User: The target is an exonuclease with this sequence: MIFTNSITGVNVYDMEQGSDDWKLHRLGVVTASRAHDIIKTGKAKGSYSESRKAYMLELIAQVCTGLVPDSASFKQAEWGHENEPLAREAYEALEFVSVNQCGLIYSDESMRCAISPDGIMEDRGLEIKNPFTSQVHIATLLDGKIKPEYVTQCQYSLWVTGLDRWDFASFDWRMRGRPENRLVVIPQYRDEEVMARFDEEIPKFCAEMDEALERLGFKFGQQWERI
The starting binder is a nanobody: EVQLVESGGGLVQPGGSLRLSCAASGFSLGNFIMSWVRQAPGKGLEWVATISRGGSRTDYVDSVQGRFTISRDNAKKSLYLQMNSLRAEDTAVYYCARVVLNFVSNRYKITKRGQGTLVTVSS

Backbone model:
Amino acid sequence: MIFTNSITGVNVYDMEQGSDDWKLHRLGVVTASRAHDIIKTGKAKGSYSESRKAYMLELIAQVCTGLVPDSASFKQAEWGHENEPLAREAYEALEFVSVNQCGLIYSDESMRCAISPDGIMEDRGLEIKNPFTSQVHIATLLDGKIKPEYVTQCQYSLWVTGLDRWDFASFDWRMRGRPENRLVVIPQYRDEEVMARFDEEIPKFCAEMDEALERLGFKFGQQWERI
Amino acid sequence: EVQLVESGGGLVQPGGSLRLSCAASGFSLGNFIMSWVRQAPGKGLEWVATISRGGSRTDYVDSVQGRFTISRDNAKKSLYLQMNSLRAEDTAVYYCARVVLNFVSNRYKITKRGQGTLVTVSS
Repeated sequence: MIFTNSITGVNVYDMEQGSDDWKLHRLGVVTASRAHDIIKTGKAKGSYSESRKAYMLELIAQVCTGLVPDSASFKQAEWGHENEPLAREAYEALEFVSVNQCGLIYSDESMRCAISPDGIMEDRGLEIKNPFTSQVHIATLLDGKIKPEYVTQCQYSLWVTGLDRWDFASFDWRMRGRPENRLVVIPQYRDEEVMARFDEEIPKFCAEMDEALERLGFKFGQQWERI
Repeated sequence: EVQLVESGGGLVQPGGSLRLSCAASGFSLGNFIMSWVRQAPGKGLEWVATISRGGSRTDYVDSVQGRFTISRDNAKKSLYLQMNSLRAEDTAVYYCARVVLNFVSNRYKITKRGQGTLVTVSS
């Protein structure tokens, strides 16, 4: 793992998530929220999903243009951002820990893979979801289950960090009655089958991306070089 | 079950060589920064060497720099320490260690280590 982008010389760990610098240092980089698109299979035996190709093209475009993707501002995204500090405070109170915030962590010196955790601690990371619709939170409370893409997101974060545990937390302050129903925490532990899939599929994805970049006259890292 | 098993220790004369091996099981070795640490009789644990996930970067304590070489074979789930030009002060129990960066202190934290292998350097 590394905390400095070797091309820009900037410490990315200390960045504020959502800042312009933070967005810049993620250009062309595989991240946790899209990791499931890399390993998702298609309908045909031994094929990849269409979302894998779509994600690769997004990253290629970021390298080739050096432009931060437009973020759609909509109620679900605003809700998530507004509630994240409250969710983190509730988690700290429940777990009796201090949660550190950080900007970005690269998996290694290649800077091909990174995470932007919602919290980091000595022994674990934290992934927070603040669902806009309370039914989603209630389903997590009642069933104790997590959407497969969120499980993959936690597993990718474990793959990047080498930690043994990543807590998934669902939070909804609107829950009336017992305060403990506002937060549910479900620990995620390393699944070595998933780790092995990332060990195989992420390098393949990056190599295919590099082949496409070369055909267009680009190299990974150029998105961070001054024109 | 996560396990690390060291081997290759023994008695050797000053100036001699030994090669330590560590067999890993129950986890993906390639996902982890790995270290060798040692404990001399009556002393605390000393950090000896560290190797990156892919093996491209290595770091050593000053006292072994140029004499010891850490290496790994992720396909064989193995870690190695080649120890050359051994000295009496290298006498210790050597441990293979799986480490993770403590993000708060910015120090490596041992998450697993083996039972150790004894290295004795004596005339």
Where do they meet?

Expert: With each chain numbered sequentially, rather than by antibody convention, the binder's CDR1 meets target W159, G162, R190 and D199. CDR2 reaches target V160, and CDR3 covers target E122 and a hydrophobic patch including F3, I120 and L163. All structures and outcomes here are computed predictions, not laboratory measurements.

User: What does S28M+N31Q+V100G do?

Expert: Binder S28 hydrogen-bonds to target D199, N31 to target W159, and V100 rests against target G162 and L163. The step is predicted to impair binding. No reliable pose emerges, so the cause is unclear, though glycine leaves no side chain for packing.

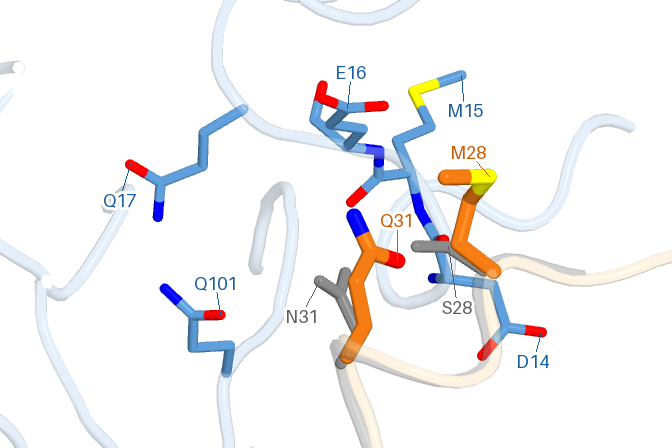
N31Q and S28M near target D14–Q17 and Q101, old binder overlaid on the new pose, with old side chains gray, new ones orange and target residues blue. Dashes in these pictures mark polar contacts in a single prediction; the text follows the consensus of the predictions, so the two can differ.

User: And F27E+F32L+V100I?

Expert: Binder F27 grazes target E192, F32 lies against target G162 and R190, and V100 against target G162 and L163. This scores below the start. The model cannot place it confidently, and no single mutation can be blamed.

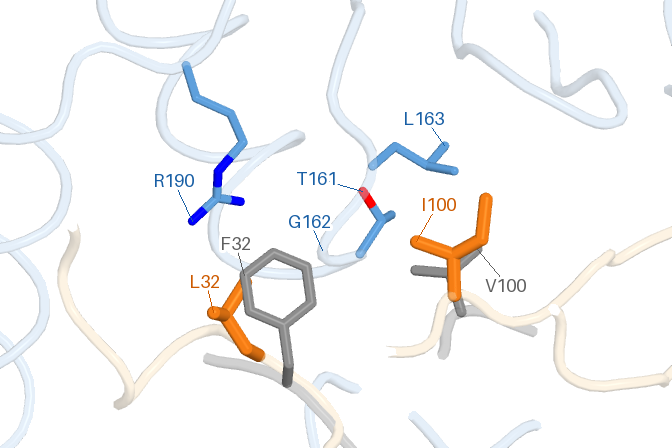
V100I and F32L beside target T161–L163 and R190.

User: What about K109R?

Expert: Binder K109, in CDR3, brushes target E122. The modelled interface improves, and the mutation is kept. R109 lightly contacts target E122, D123 and L163, while binder L101 gains target M1. Arginine's broad charged group may suit this acidic loop.

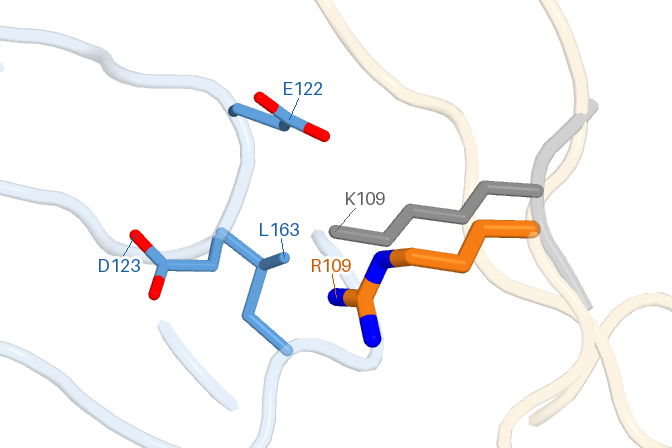
K109R beside target E122, D123 and L163.

User: How does N31S+F32Y+R109K fare?

Expert: Binder N31 bonds to the target's W159 backbone, F32 meets target G162 and R190, and R109 skirts the acidic loop. The variant scores far below the best design so far, without a dependable pose. Undoing K109R probably contributes.

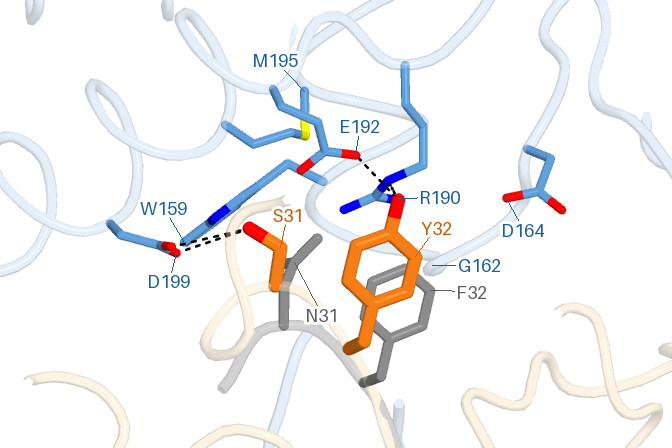
N31S and F32Y near target W159, G162 and R190.

User: S28Y+R98L?

Expert: Binder S28 bonds to target D199, and R98 forms a salt bridge with target D164. This variant is far less likely to bind, by the model. Its placement is uncertain, but leucine cannot supply that charge pair, which may matter.

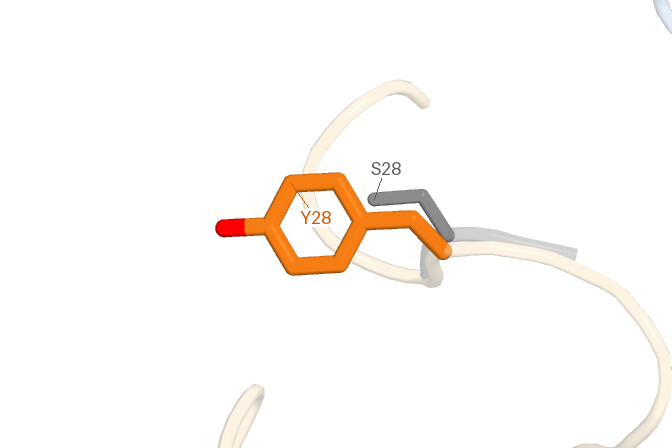
S28Y, with the old binder overlaid on the new pose and no target residue close enough to draw.

User: What happens with R53S?

Expert: Binder R53, in CDR2, hydrogen-bonds to the target's V160 backbone. This mutation alone is predicted to impair binding severely, leaving no trustworthy pose. Serine presumably lacks the reach or charge needed here.

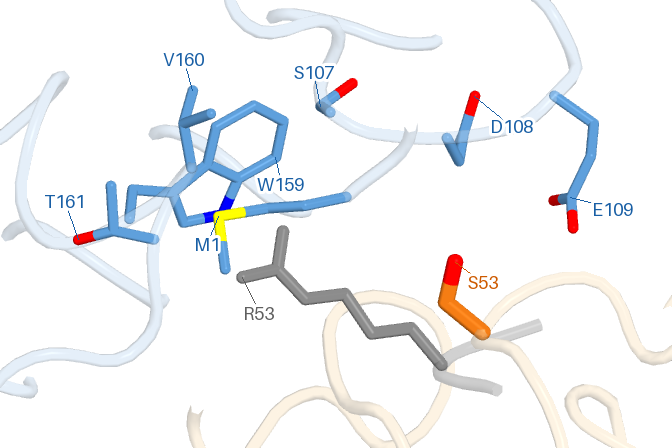
R53S near target S107–E109 and W159–T161.

User: And F32Y+V104I?

Expert: Binder F32 contacts target G162 and R190, and V104 contacts target M121 and E122. The modelled interface deteriorates sharply, with no settled pose. Both side chains grow, so crowding is possible at either.

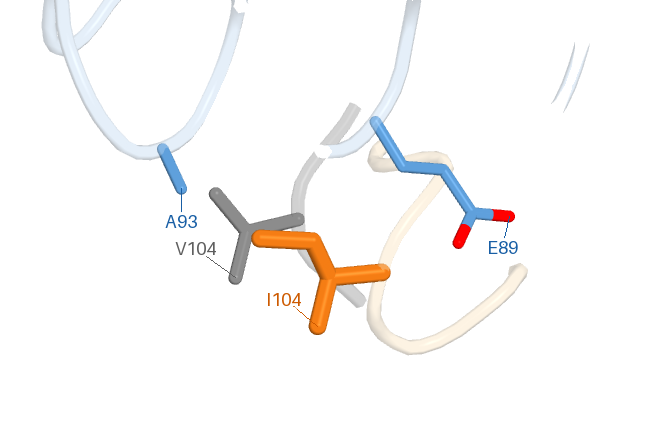
V104I near target E89 and A93, old binder overlaid on the new pose.

User: What about G30K+I33V?

Expert: Neither CDR1 residue has a steady target contact. Predicted binding is essentially unchanged, and the pair is not kept. K30 reaches target D199 and bonds to its backbone without evident benefit, while V33 still has no lasting partner.

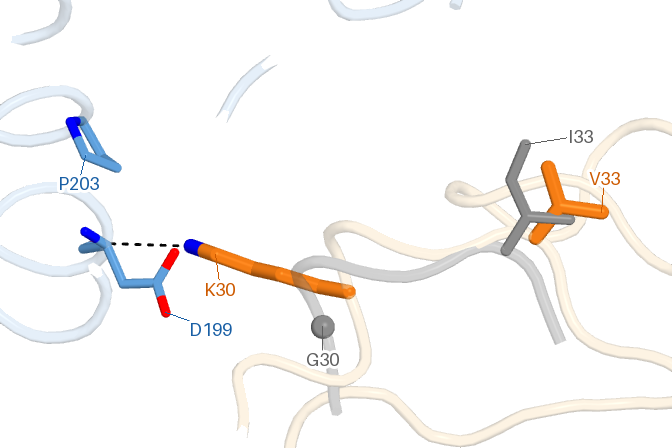
G30K and I33V with target D199 and P203.

User: R53F+N106F?

Expert: Binder R53 bonds to target V160, and N106 grazes target F3. The pair scores below the best design so far. F53 settles against target M1 and F106 against target Y13, while binder N31 trades its bond to target W159 for one to D199. The aromatic packing may not repay the lost backbone bonds.

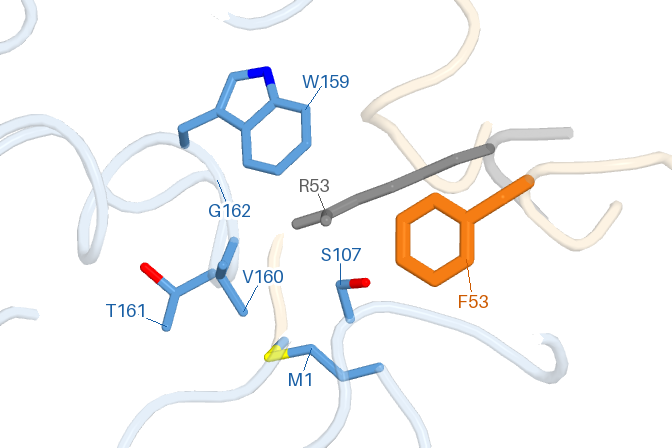
R53F near target M1, S107 and W159–G162.

User: How about R57Y+R109G?

Expert: Binder R57 lightly touches target E109, and R109 target E122, D123 and L163. The step is predicted to impair binding greatly. No clear pose forms, though removing two positive charges near acidic residues is a plausible cause.

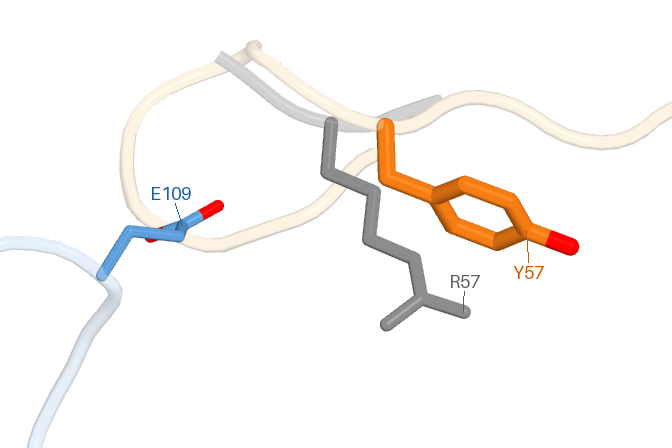
R57Y beside target E109.

User: And N31Y+R53Y?

Expert: Binder N31 and R53 bond to the target backbone at W159 and V160, respectively. The variant scores far below the best design so far and cannot be reliably placed. Losing R53 may suffice, as R53S suggests.

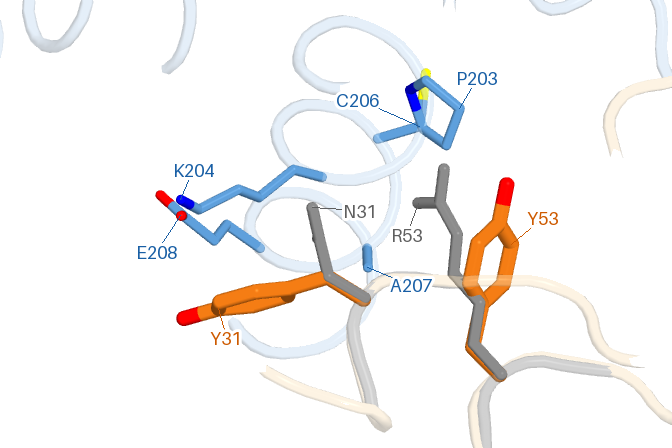
R53Y and N31Y near target P203, K204 and C206–E208, old binder overlaid on the new pose.

User: What does N31H+I33V do?

Expert: Binder N31 leans on target W159 and bonds to its backbone, while I33 has no steady partner. The modelled interface improves, and both mutations carry forward. H31 keeps those contacts as the pose shifts, bringing binder V33, T50, S52 and R57 onto target I7. Covering this hydrophobic loop residue may outweigh contacts lost at target M1, F3 and E109. I33V brought no gain alongside G30K, so it cannot take sole credit.

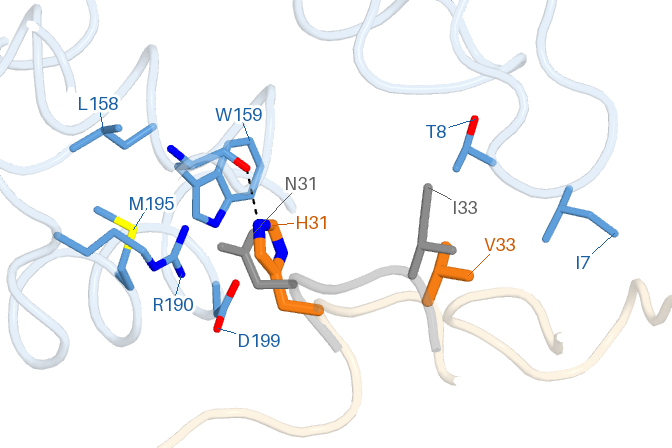
N31H and I33V with target I7, T8, W159 and R190.

User: R53K+R57K?

Expert: Binder R53 now only skims target S107 and V160. R57 bonds to the target's S6 backbone, lies against its I7 and pairs with its E109. The variant scores about level and is not adopted. K53 bonds to the target backbone at S107 and V160, while K57 retains only target I7. Gains and losses may cancel, with both charges preserved.

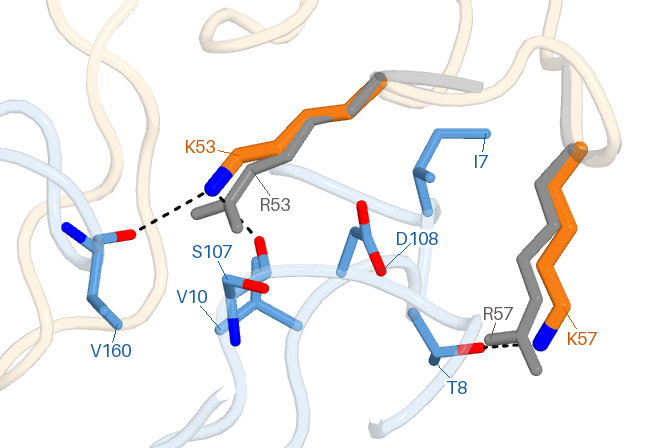
R57K and R53K near target I7, S107, D108 and V160, old binder overlaid on the new pose.

User: What about S28L+R57K+V100T?

Expert: Binder S28 bonds to target D199, R57 engages target S6, I7 and E109, and V100 meets target G162 and L163. The result is far more likely to bind, by the model, and becomes the best design so far. L28 brushes target E192, K57 keeps target I7 and the E109 salt bridge, and T100 stays on target L163. Binder F103 gains target V12, while H31 loses target W159 and L101 loses target V10. These contacts do not explain so large a gain.

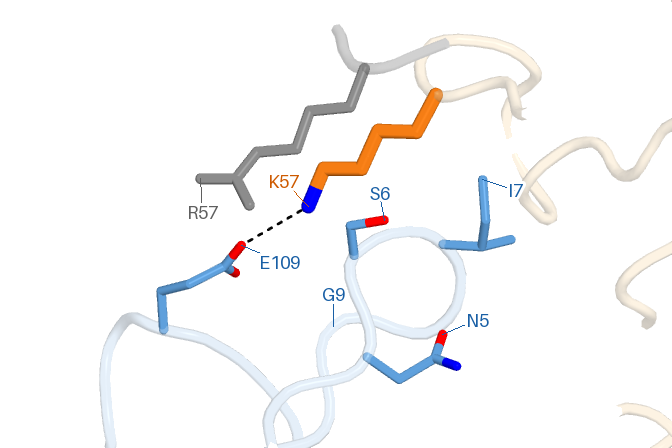
R57K beside target S6, I7 and E109.

User: And G54D+F103V?

Expert: Binder G54 has no stable contact, while F103 spans target V10, V12, I105, I120, T161 and L163. The step is predicted to improve binding, and both mutations stay. D54 finds no steady partner, and V103 keeps only target I120. Binder H31, T100 and L101 gain packing on target E192, D164 and V10, respectively, though L101 leaves target F3 and V104 leaves target E122. A smaller residue may let the loops settle differently, but neither mutation is isolated.

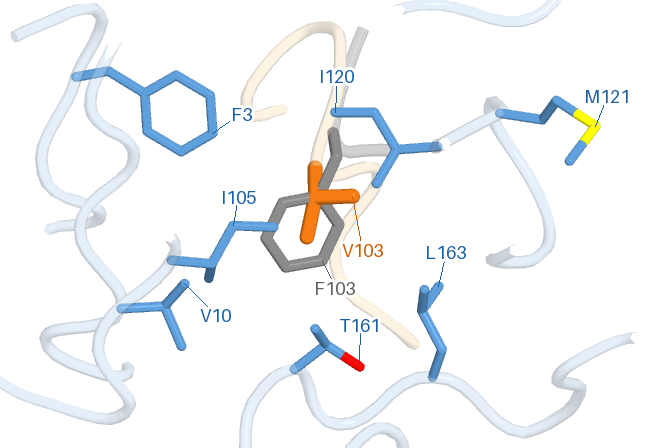
F103V among target V10, I105, I120 and L163.

User: How does H31N+T100V fare?

Expert: Binder H31 hydrogen-bonds to target E192 and touches A196 on the same helix, while T100 contacts target L163 and D164. The modelled interface deteriorates greatly. N31 merely grazes target R190, M195 and D199, and V100 target G162 and L163. One or both starting residues apparently fit this pose poorly.

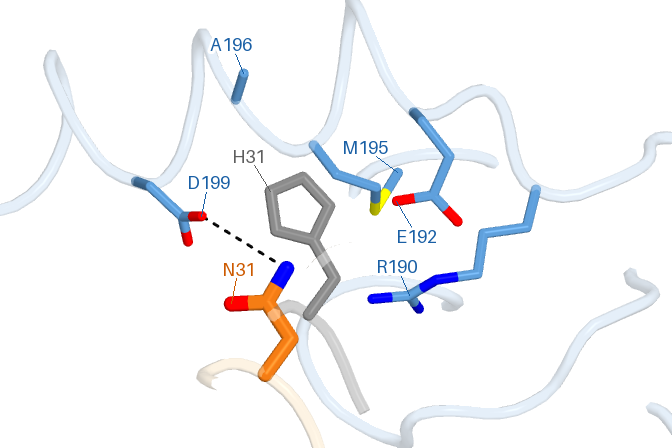
H31N near target R190, E192, A196 and D199.

User: L101Y+Y108F?

Expert: Binder L101 rests on target N5 and V10, and Y108 bonds to target N5 and lies against target I7. The pair scores far below the best design so far, with no convincing pose. Added bulk at 101 or the missing hydroxyl at 108 could be responsible.

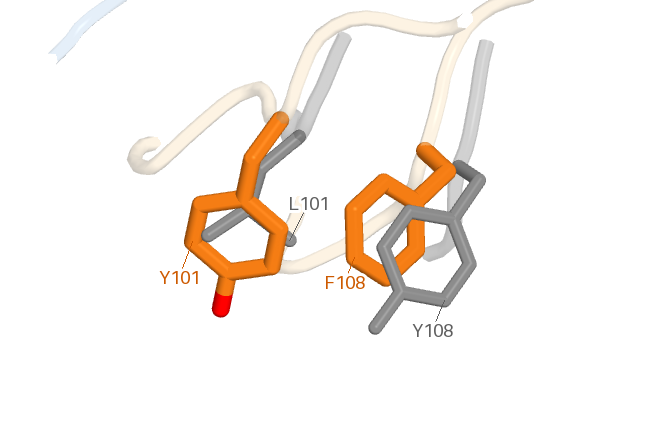
L101Y and Y108F, with the old binder overlaid on the new pose and no target residue close enough to draw.

User: Which design is best overall?

Expert: The one carrying S28L+N31H+I33V+G54D+R57K+V100T+F103V+K109R, which scores far above the start and has a confidently predicted interface: EVQLVESGGGLVQPGGSLRLSCAASGFLLGHFVMSWVRQAPGKGLEWVATISRDGSKTDYVDSVQGRFTISRDNAKKSLYLQMNSLRAEDTAVYYCARVTLNVVSNRYRITKRGQGTLVTVSS

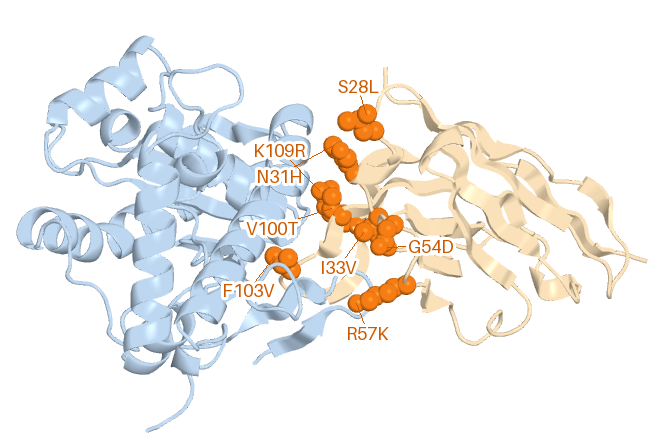
The whole final complex, target pale blue and binder pale orange, with side chains that differ from the start as orange spheres.

User: What does this target want from a binder?

Expert: The predictions favor surrounding target I7 with binder V33, T50, K57, D59 and Y108, with hydrogen bonds from binder N106 and Y108 to target N5. They favor modest aliphatic side chains at binder 101, 103 and 104 against target V10, I120 and M121, and threonine at 100 beside target L163. Binder H31 provides a hydrogen bond to target E192, with aromatic F32 packed alongside. Long, positive side chains suit binder 53 and 109, which end up paired with target D199 and D164.

The clearest thing to avoid is serine at binder 53. Combinations that remove positive charge at binder 57, 98 or 109, replace F32, revert 31 and 100, or pair L101Y with Y108F are also disfavored, though each mutation's share remains uncertain.